# Fitting an antibody to the loops and strands of a HutD/Ves protein

A protein surface that mixes greasy side chains with charged ones poses a chemical problem: a binder must cover the nonpolar patches without leaving the polar groups beside them stripped of water and unpartnered. Here the surface belonged to a HutD/Ves family protein from Micrococcaceae, and the binder was an antibody Fv.

Target sequence: MPGSNSSGSTTGAVRSVLYASLLPPVHWKNGGGITREIALAPQGAGYADFDWRLSLADIVESGPFSSLPGVDRHFLMGTKGSLKMIIDGRPRQLALGSRAVFAGEADVAVEVIQGPTRNLNLMTRREVCGGSIEMLQIRAPFLVGAGRGPVAVVVLAGTVELKDGTTLEPFHVLIPGPDEEPVLGHDALVAAVRVWRKPPA

Starting antibody: VH: EVQLQESGPGLVKPSETLSLTCTVSGDSISYYFWNWIRQPPGRALEWMGYILRSGNTRYSLSLRSRITISRDTSKNQYSLRLSSVTAADTAMYYCALTDWDTFAMDYWGQGTTVTVSS VL: DIVLTQSPSSLSASVGDRVTITCRASESLSYNGLNYLHWFQQKPGKAPKLLIYLASNLQSGVPSRFSGSGSGTDFTLTISSLQPEDFATYYCQQNFYGLYTFGQGTKLEIK

This is the structural model for those sequences.
């Protein structure tokens, strides 16, 4: 039955599991770290036309963040360590699970006090969508999927087990599918990444 | 339909190891939490532990130093071993399955009595 | 361990009575919109039978006279019109954070 299902998507909607450390690295110009793209929407978008983008950044050395006009940035520190983030001249101390939300236009730099660190960045195009990253301890079977809730679940510590026996380790990422699915934690901390579309103004 | 049956010796001597097997039948049974529960005579139910499809186990804190739950993937069976038993381990022993959809133990075996006595 | 305390420990009732049994947890069982508390019925010499899961959901095949309510630390099992087959011991059970515990039981006897 050739050619009948070529409409730009060749697979049905399913959950996916990926290991962020195996994703293609992009080295920073200053050599102070690397960034790996975990997910974005729409698929295939670039920096000029994504609605949102989730990435993992390994920060090794102190340095500035790039300016991204029209974008809001949602930062979560995902490993033990210590960073000092300076946002428009105002310092803030960060540790595992610390969050920072700031405009892409803001003047932002980070000082590495105790590193290196691995950090989640969710970028949202301000006029299109909002988002959040929250750290959760999985205390009981946690439900994901069904078109609402997180667009991604990132393991930060411990392990997460799926119904089929698949085990996710730190910095494995679950992209939930369209069906509701339980996940079980074994001493697990996760980052829940949420995105929502804004209504037209 | 899922069915469970406990088997093993009904009498165990003090200081020895209690060993039981649960045989499970039915479709898709590997997707459950595979539990052991006990009930001393006239007393409340006590959860002992479970094993998952992955091989991961969880044990009650009071028993974790003496308990091992394992499964035989070739026979749809899982086992309980409880070491260094005393009279306090005399009980009815049940196997039960926790459903991933309800998170509740909706299938139980009939139970088997184990007496710890000289 | 989360301690579950049932009240009363025993009660006597007549066929047709409305019966309530409570279960109090030593810490909240609420997580992400669910309450990890279940109710079981056990008759002498028989395995327990699941009645209510996740605080308020009636298990398939269980008569609608059984209902569960509550959240957080306080939960109730209700039997709206007691039948002869309902005389049994009732247990609440929690599986919050993967460590299962049972209440001490409530024995329901015929008056």
């Amino acid at each position: 039955m050739p050619g009948s299902n070529s409409s730009g998507s060749t697979t049905g909607a399913v959950r996916s599991v990926l290991y962020a450390s195996l994703l293609p690295p992009v080295h920073w110009k200053n050599g102070g770290g690397i960034t790996r793209e975990i997910a974005l929407a729409p698929q295939g978008a670039g920096y000029a036309d994504f609605d949102w983008r989730l990435s993992l950044a390994d920060i090794v050395e102190s340095g500035p963040f790039s300016s991204l006009p029209g974008v809001d940035r949602h930062f979560l520190m995902g490993t033990k360590g210590s960073l000092k983030m300076i946002i428009d001249g105002r310092p803030r101390q960060l540790a595992l699970g610390s969050r920072a939300v700031f405009a892409g236009e803001a003047d932002v730099a980070v000082e590495v006090i105790q590193g290196p660190t691995r950090n989640l960045n969710l970028m949202t195009r301000r006029e299109v969508c909002g988002g959040s990253i929250e750290m959760l301890q999985i205390r009981a079977p946690f439900l994901v999927g069904a078109g609402r809730g997180p667009v991604a679940v990132v393991v930060l510590a411990g392990t997460v087990e799926l119904k089929d026996g698949t085990t996710l380790e730190p910095f494995h990422v679950l992209i939930p599918g369209p069906d509701e699915e339980p996940v079980l934690g074994h001493d697990a901390l996760v980052a829940a990444v949420r995105v929502w579309r804004k209504p037209p103004a | 339909e899922v069915q469970l049956q406990e088997s093993g010796p009904g009498l165990v001597k003090p200081s020895e190891t209690l060993s039981l097997t649960c045989t499970v039948s039915g479709d898709s049974i590997s997707y459950y939490f595979w539990n052991w529960i006990r009930q001393p005579p006239g007393r409340a139910l006590e959860w002992m532990g479970y094993i998952l499809r992955s091989g991961n186990t969880r044990y009650s804190l009071s028993l974790r130093s003496r308990i091992t739950i394992s499964r035989d993937t070739s026979k749809n069976q899982y086992s309980l071993r409880l070491s260094s038993v005393t009279a306090a381990d005399t009980a009815m022993y049940y196997c039960a399955l926790t459903d991933w959809d309800t998170f509740a133990m909706d299938y139980w075996g009939q139970g088997t009595t184990v007496t710890v006595s000289s | 361990d989360i301690v579950l305390t049932q009240s009363p420990s025993s009660l006597s009732a007549s066929v047709g009575d409305r019966v309530t049994i409570t279960c109090r947890a030593s810490e909240s069982l609420s997580y992400n919109g669910l309450n990890y508390l279940h109710w079981f019925q056990q008759k002498p010499g028989k395995a327990p039978k699941l009645l209510i899961y996740l605080a308020s959901n009636l298990q398939s095949g269980v008569p609608s006279r059984f209902s569960g309510s509550g959240s957080g630390t306080d939960f109730t099992l209700t039997i709206s019109s007691l039948q002869p087959e309902d005389f049994a011991t009732y247990y609440c059970q929690q599986n919050f954070y993967g460590l299962y515990t049972f209440g001490q039981g409530t024995k329901l006897e015929i008056k």

All structures and outcomes below came from a structural model and remain unverified by experiment. HC and LC mark the antibody's heavy and light chains, each numbered sequentially, and residues without either label belong to the target.

At the start, the light chain lay along Gln137 to Leu143, while the heavy chain mainly covered Glu161 to Gly165 and Pro182 to His186. Each candidate was made from the best design so far, the working design, and compared with it.

## Lysine in place of HC Arg58

HC Arg58, in CDR-H2, only grazed Gly185 and His186. Lysine there left predicted binding about as strong, and the working design stood. The lysine found no lasting partner, but there had been little contact to lose.

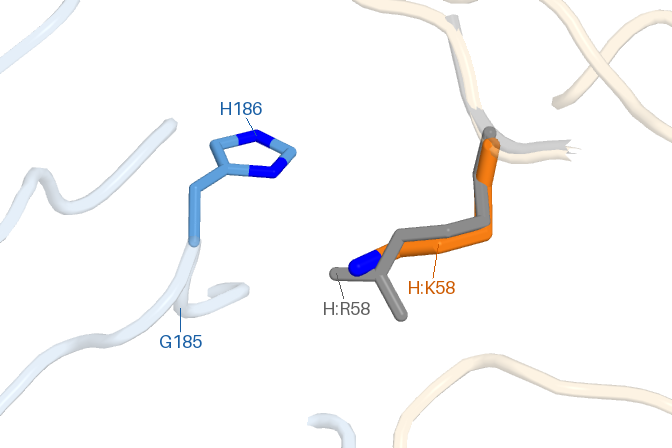
HC Arg58 (gray) and its lysine replacement (orange), with the target's Gly185 and His186 (blue). Here and below, any dashes link polar atoms that lie close in one sampled model; the text counts only contacts that most of the models share.

## Aspartate in place of HC Tyr31, threonine in place of LC Asn32

HC Tyr31, in CDR-H1, rested on Lys163 and Asp164, and LC Asn32, in CDR-L1, on Phe142. With both replaced, predicted affinity stayed about the same, and neither change was kept. Threonine still met Phe142, while aspartate merely brushed Lys163 despite their opposite charges.

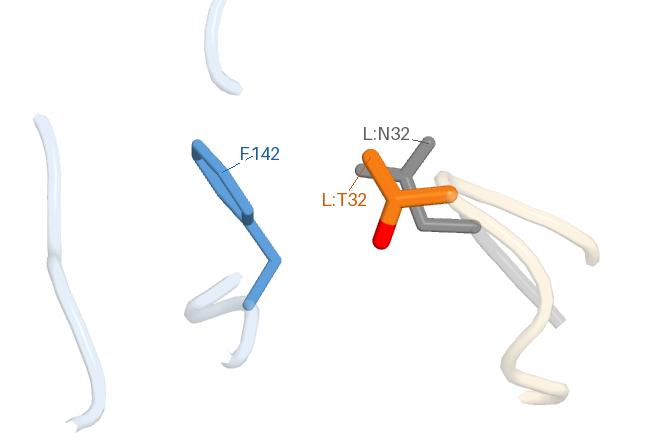
Threonine in place of LC Asn32, with Phe142.

## Lysine in place of HC Leu52

HC Leu52, in CDR-H2, lay against Glu161. The lysine variant was predicted to engage the target far less tightly and was dropped. The model could not place it reliably, so contacts offer no explanation. Possibly, burying a charge cost more than the nearby glutamate could repay.

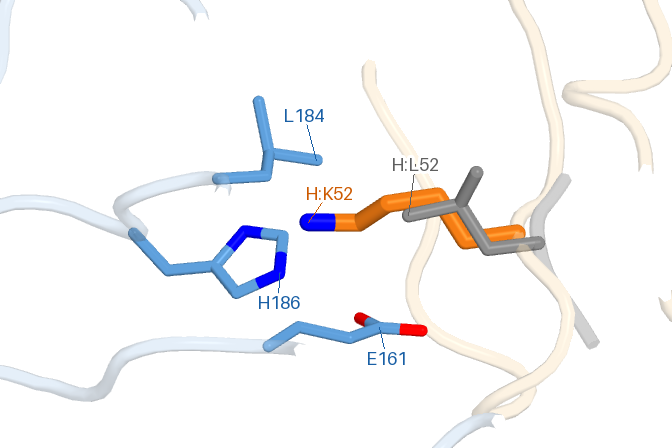
Lysine in place of HC Leu52, overlaid on the earlier design's pose, with Glu161, Leu184 and His186.

## Glutamine in place of LC Asn32

The asparagine's contact was with Phe142. Carrying glutamine, the antibody was predicted to attach more firmly, and it became the working design. Glutamine kept Phe142, reached Leu143 and hydrogen-bonded to that residue's backbone. Its extra methylene probably brought the amide within range, outweighing LC Tyr31's lost contacts with Gln137 and Ile138.

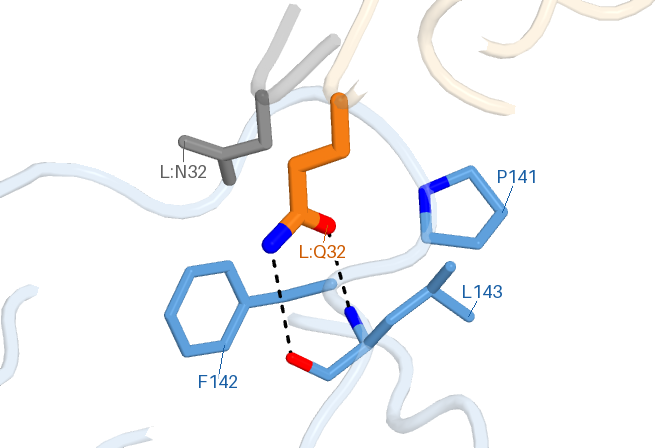
Glutamine in place of LC Asn32, with Pro141, Phe142 and Leu143.

## Tyrosine in place of HC Phe103, valine in place of LC Tyr36

HC Phe103, in CDR-H3, touched Pro141 and Pro182. LC Tyr36, in CDR-L1, leaned on Pro141 and hydrogen-bonded to its backbone. This candidate was a far weaker binder in the model and was discarded. The new tyrosine held Pro141 but lost Pro182, and valine fell out of contact. Either change, or both, could have been responsible.

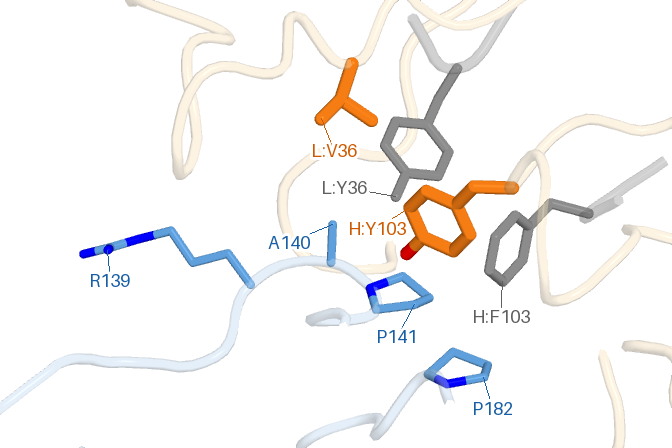
Tyrosine at HC 103 and valine at LC 36, with Arg139, Ala140, Pro141 and Pro182.

## Glutamine in place of LC Tyr31

This CDR-L1 tyrosine now covered Ala140, Pro141 and Phe142. The computed verdict on glutamine was an improved binder, and the change was carried forward. Glutamine stayed on Ala140 and hydrogen-bonded to the backbone of Pro141, suggesting that a flexible amide suited this loop better than a broad ring.

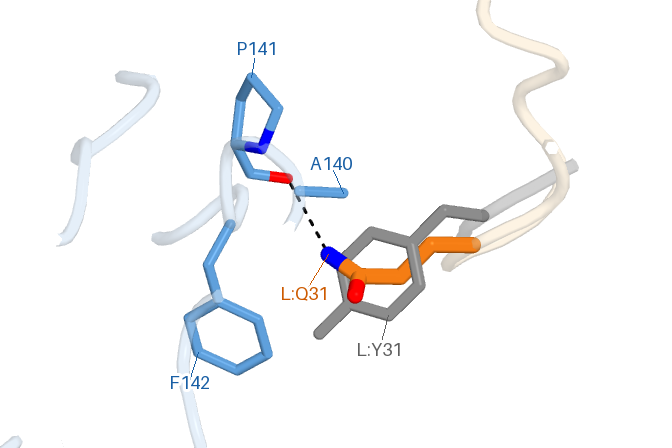
Glutamine in place of LC Tyr31, with Ala140, Pro141 and Phe142.

## Asparagine in place of HC Arg58

By now the arginine hydrogen-bonded to His186 and the Gly185 backbone. Asparagine made the antibody about equally potent in the model and was not adopted. It had no persistent contact, so the arginine's bonds were probably worth little, though small gains by the light chain at Ala140 may have compensated.

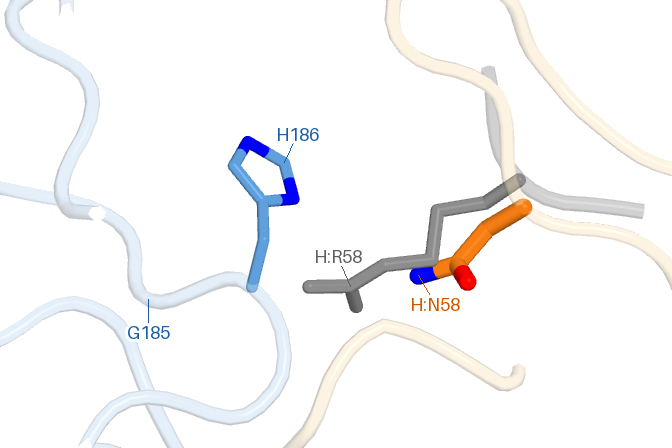
Asparagine in place of HC Arg58, with Gly185 and His186.

## Tyrosine in place of HC Arg58, glutamate in place of LC Tyr36

These changes replaced the arginine bonded to Gly185 and His186 and the tyrosine bonded to Pro141. Predicted affinity went down, and the pair was rejected. The new tyrosine touched His186 and hydrogen-bonded to Glu161, while glutamate lay on Ala140 and Pro141 without the backbone bond. An ionized glutamate cannot donate a hydrogen bond, which makes it a suspect, but neither change was tried alone.

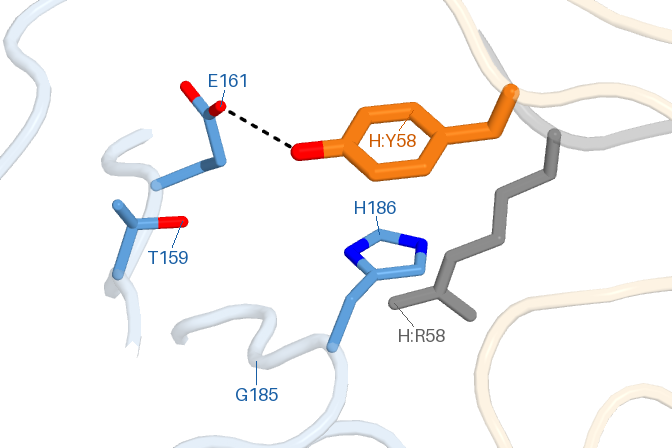
Tyrosine in place of HC Arg58, with Thr159, Glu161, Gly185 and His186.

## Serine in place of LC Phe96

LC Phe96, in CDR-L3, sat against Ala140. The serine variant was expected to bind less tightly and was set aside. Serine scarcely reached Arg139 and Ala140, and LC Gln31 lost its bond to Pro141. The ring may have both covered the loop and steadied the glutamine.

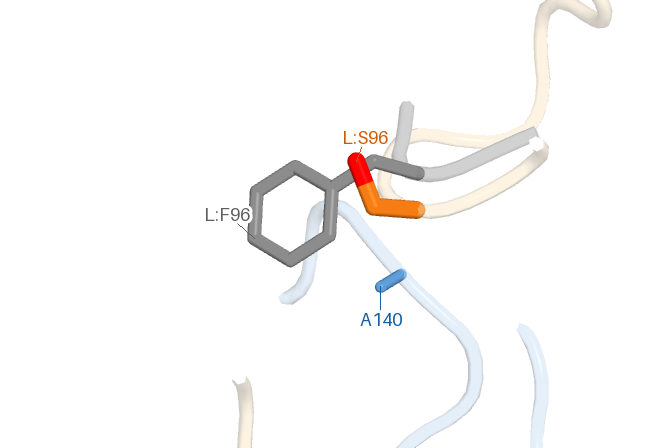
Serine in place of LC Phe96, with Ala140.

## Leucine in place of HC Asp101

HC Asp101, in CDR-H3, formed a salt bridge with Lys163. Carrying leucine, the antibody was predicted to attach less firmly, so aspartate stayed. Leucine made no stable contact, and the lost charge pairing was the likely cost.

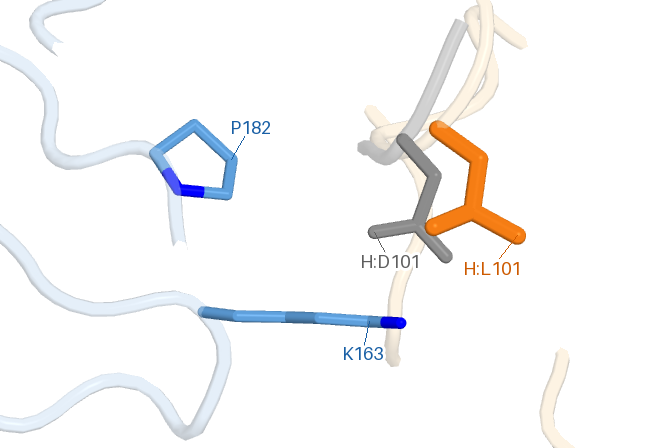
Leucine in place of HC Asp101, with Lys163 and Pro182.

## Glycine in place of HC Tyr31

The tyrosine still rested on Lys163 and Asp164. The glycine variant was about as effective a binder in the model and was not kept. Glycine hardly touched Lys163, while HC Trp100 gained a hydrogen bond to the Pro182 backbone. As the earlier aspartate had suggested, the ring seemed dispensable.

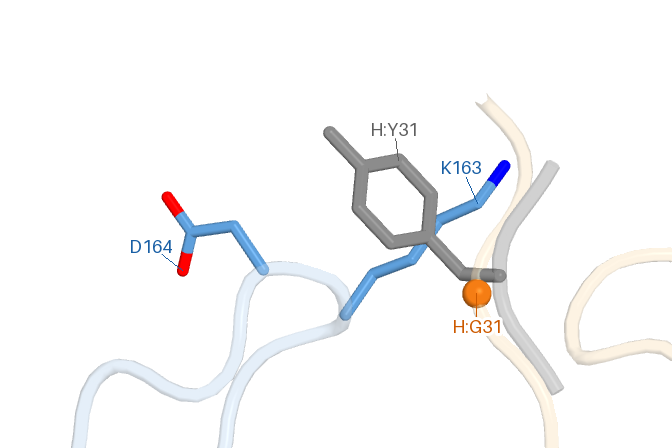
Glycine in place of HC Tyr31, with Lys163 and Asp164.

## Asparagine in place of LC Gln32

This reversal removed the glutamine that touched Phe142 and Leu143 and bonded to the latter's backbone. The computed verdict was a greatly impaired binder, and glutamine remained. Asparagine reached only Phe142, and LC Gln31 traded its backbone bond at Pro141 for one at Ala140. Length apparently mattered here, perhaps also for positioning the neighboring glutamine.

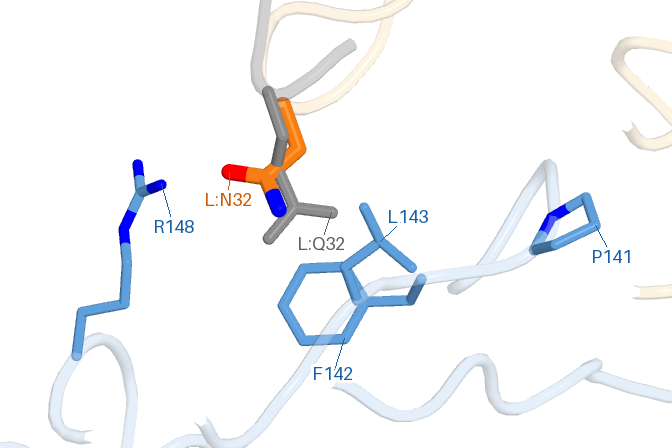
Asparagine in place of LC Gln32, with Pro141, Phe142, Leu143 and Arg148.

## Leucine in place of HC Trp100, tryptophan in place of LC Phe96

HC Trp100, in CDR-H3, spanned Glu161, Leu162, Lys163 and Leu184, and LC Phe96 touched Ala140. Together the changes lowered predicted potency and were discarded. Leucine retained only Leu184, while the new tryptophan covered Arg139 and Ala140. Losing the broad heavy-chain ring was a plausible cause, though the two effects could not be separated.

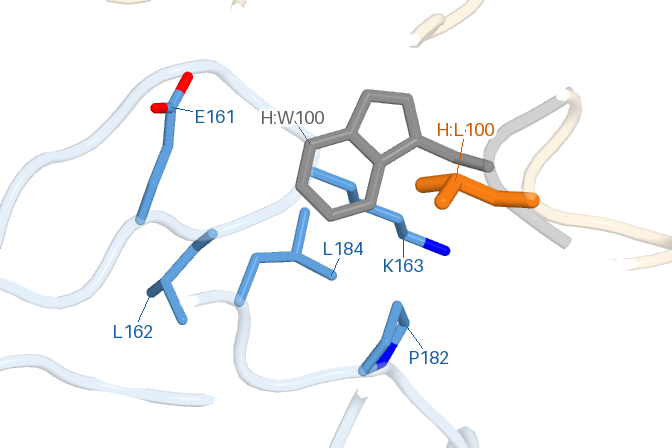
Leucine in place of HC Trp100, with Glu161, Leu162, Lys163, Pro182 and Leu184.

## Arginine in place of LC Leu34, phenylalanine in place of LC Asn95

LC Leu34, in CDR-L1, touched Leu143, while LC Asn95, in CDR-L3, had no regular partner. Predicted affinity went up, and both changes entered the working design. Arginine kept the Leu143 contact, and phenylalanine bridged Pro141 and Leu184. HC Tyr50 also gained a hydrogen bond to His186, although HC Phe33 left Leu184. The new nonpolar packing may explain the gain, but the credit belongs to the pair.

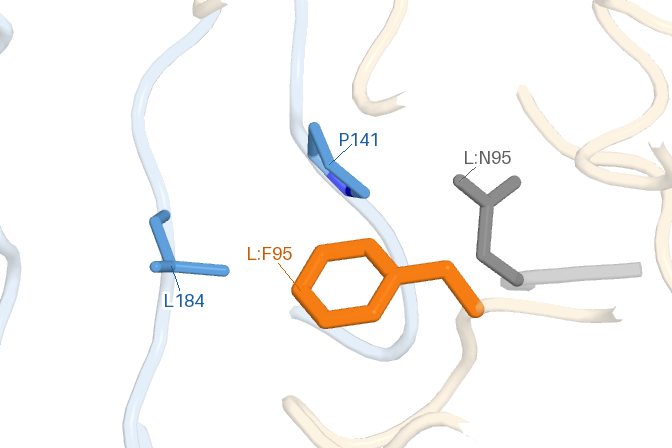
Phenylalanine in place of LC Asn95, with Pro141 and Leu184.

## What this target wants

The best design overall carried LC Gln31, Gln32, Arg34 and Phe95 with an unchanged heavy chain. Its interface was modelled with confidence, and it was predicted to bind far better than the start.

Final antibody: VH: EVQLQESGPGLVKPSETLSLTCTVSGDSISYYFWNWIRQPPGRALEWMGYILRSGNTRYSLSLRSRITISRDTSKNQYSLRLSSVTAADTAMYYCALTDWDTFAMDYWGQGTTVTVSS VL: DIVLTQSPSSLSASVGDRVTITCRASESLSQQGRNYLHWFQQKPGKAPKLLIYLASNLQSGVPSRFSGSGSGTDFTLTISSLQPEDFATYYCQQFFYGLYTFGQGTKLEIK

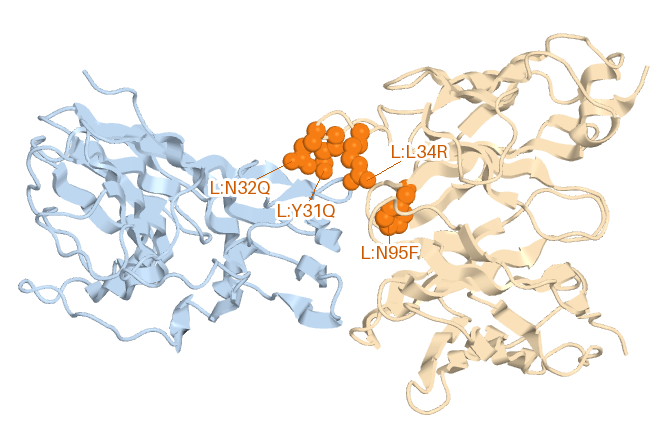
The final complex, with the target pale blue, the antibody pale orange and side chains that differ from the start as orange spheres.

The predictions favor hydrogen bonds to the target's backbone from Arg139 to Leu143, supplied by glutamines at LC 31 and 32 and tyrosines at LC 36 and 97. They also favor an aromatic ring at LC 96 against Ala140. Rings at LC 95, HC 100 and HC 103 covered Pro141, Pro182 and Leu184 between them, though these positions, like LC 34 and 36, were only changed in pairs. Aspartate was preferred to leucine at HC 101, even though its salt bridge was not among the final contacts.

The model argues against lysine at HC 52, asparagine at LC 32 and serine at LC 96, and more tentatively against replacing LC Tyr36 or shrinking HC Trp100. HC 31 and HC 58 touched the target but tolerated quite different side chains, so they appear to offer the most freedom.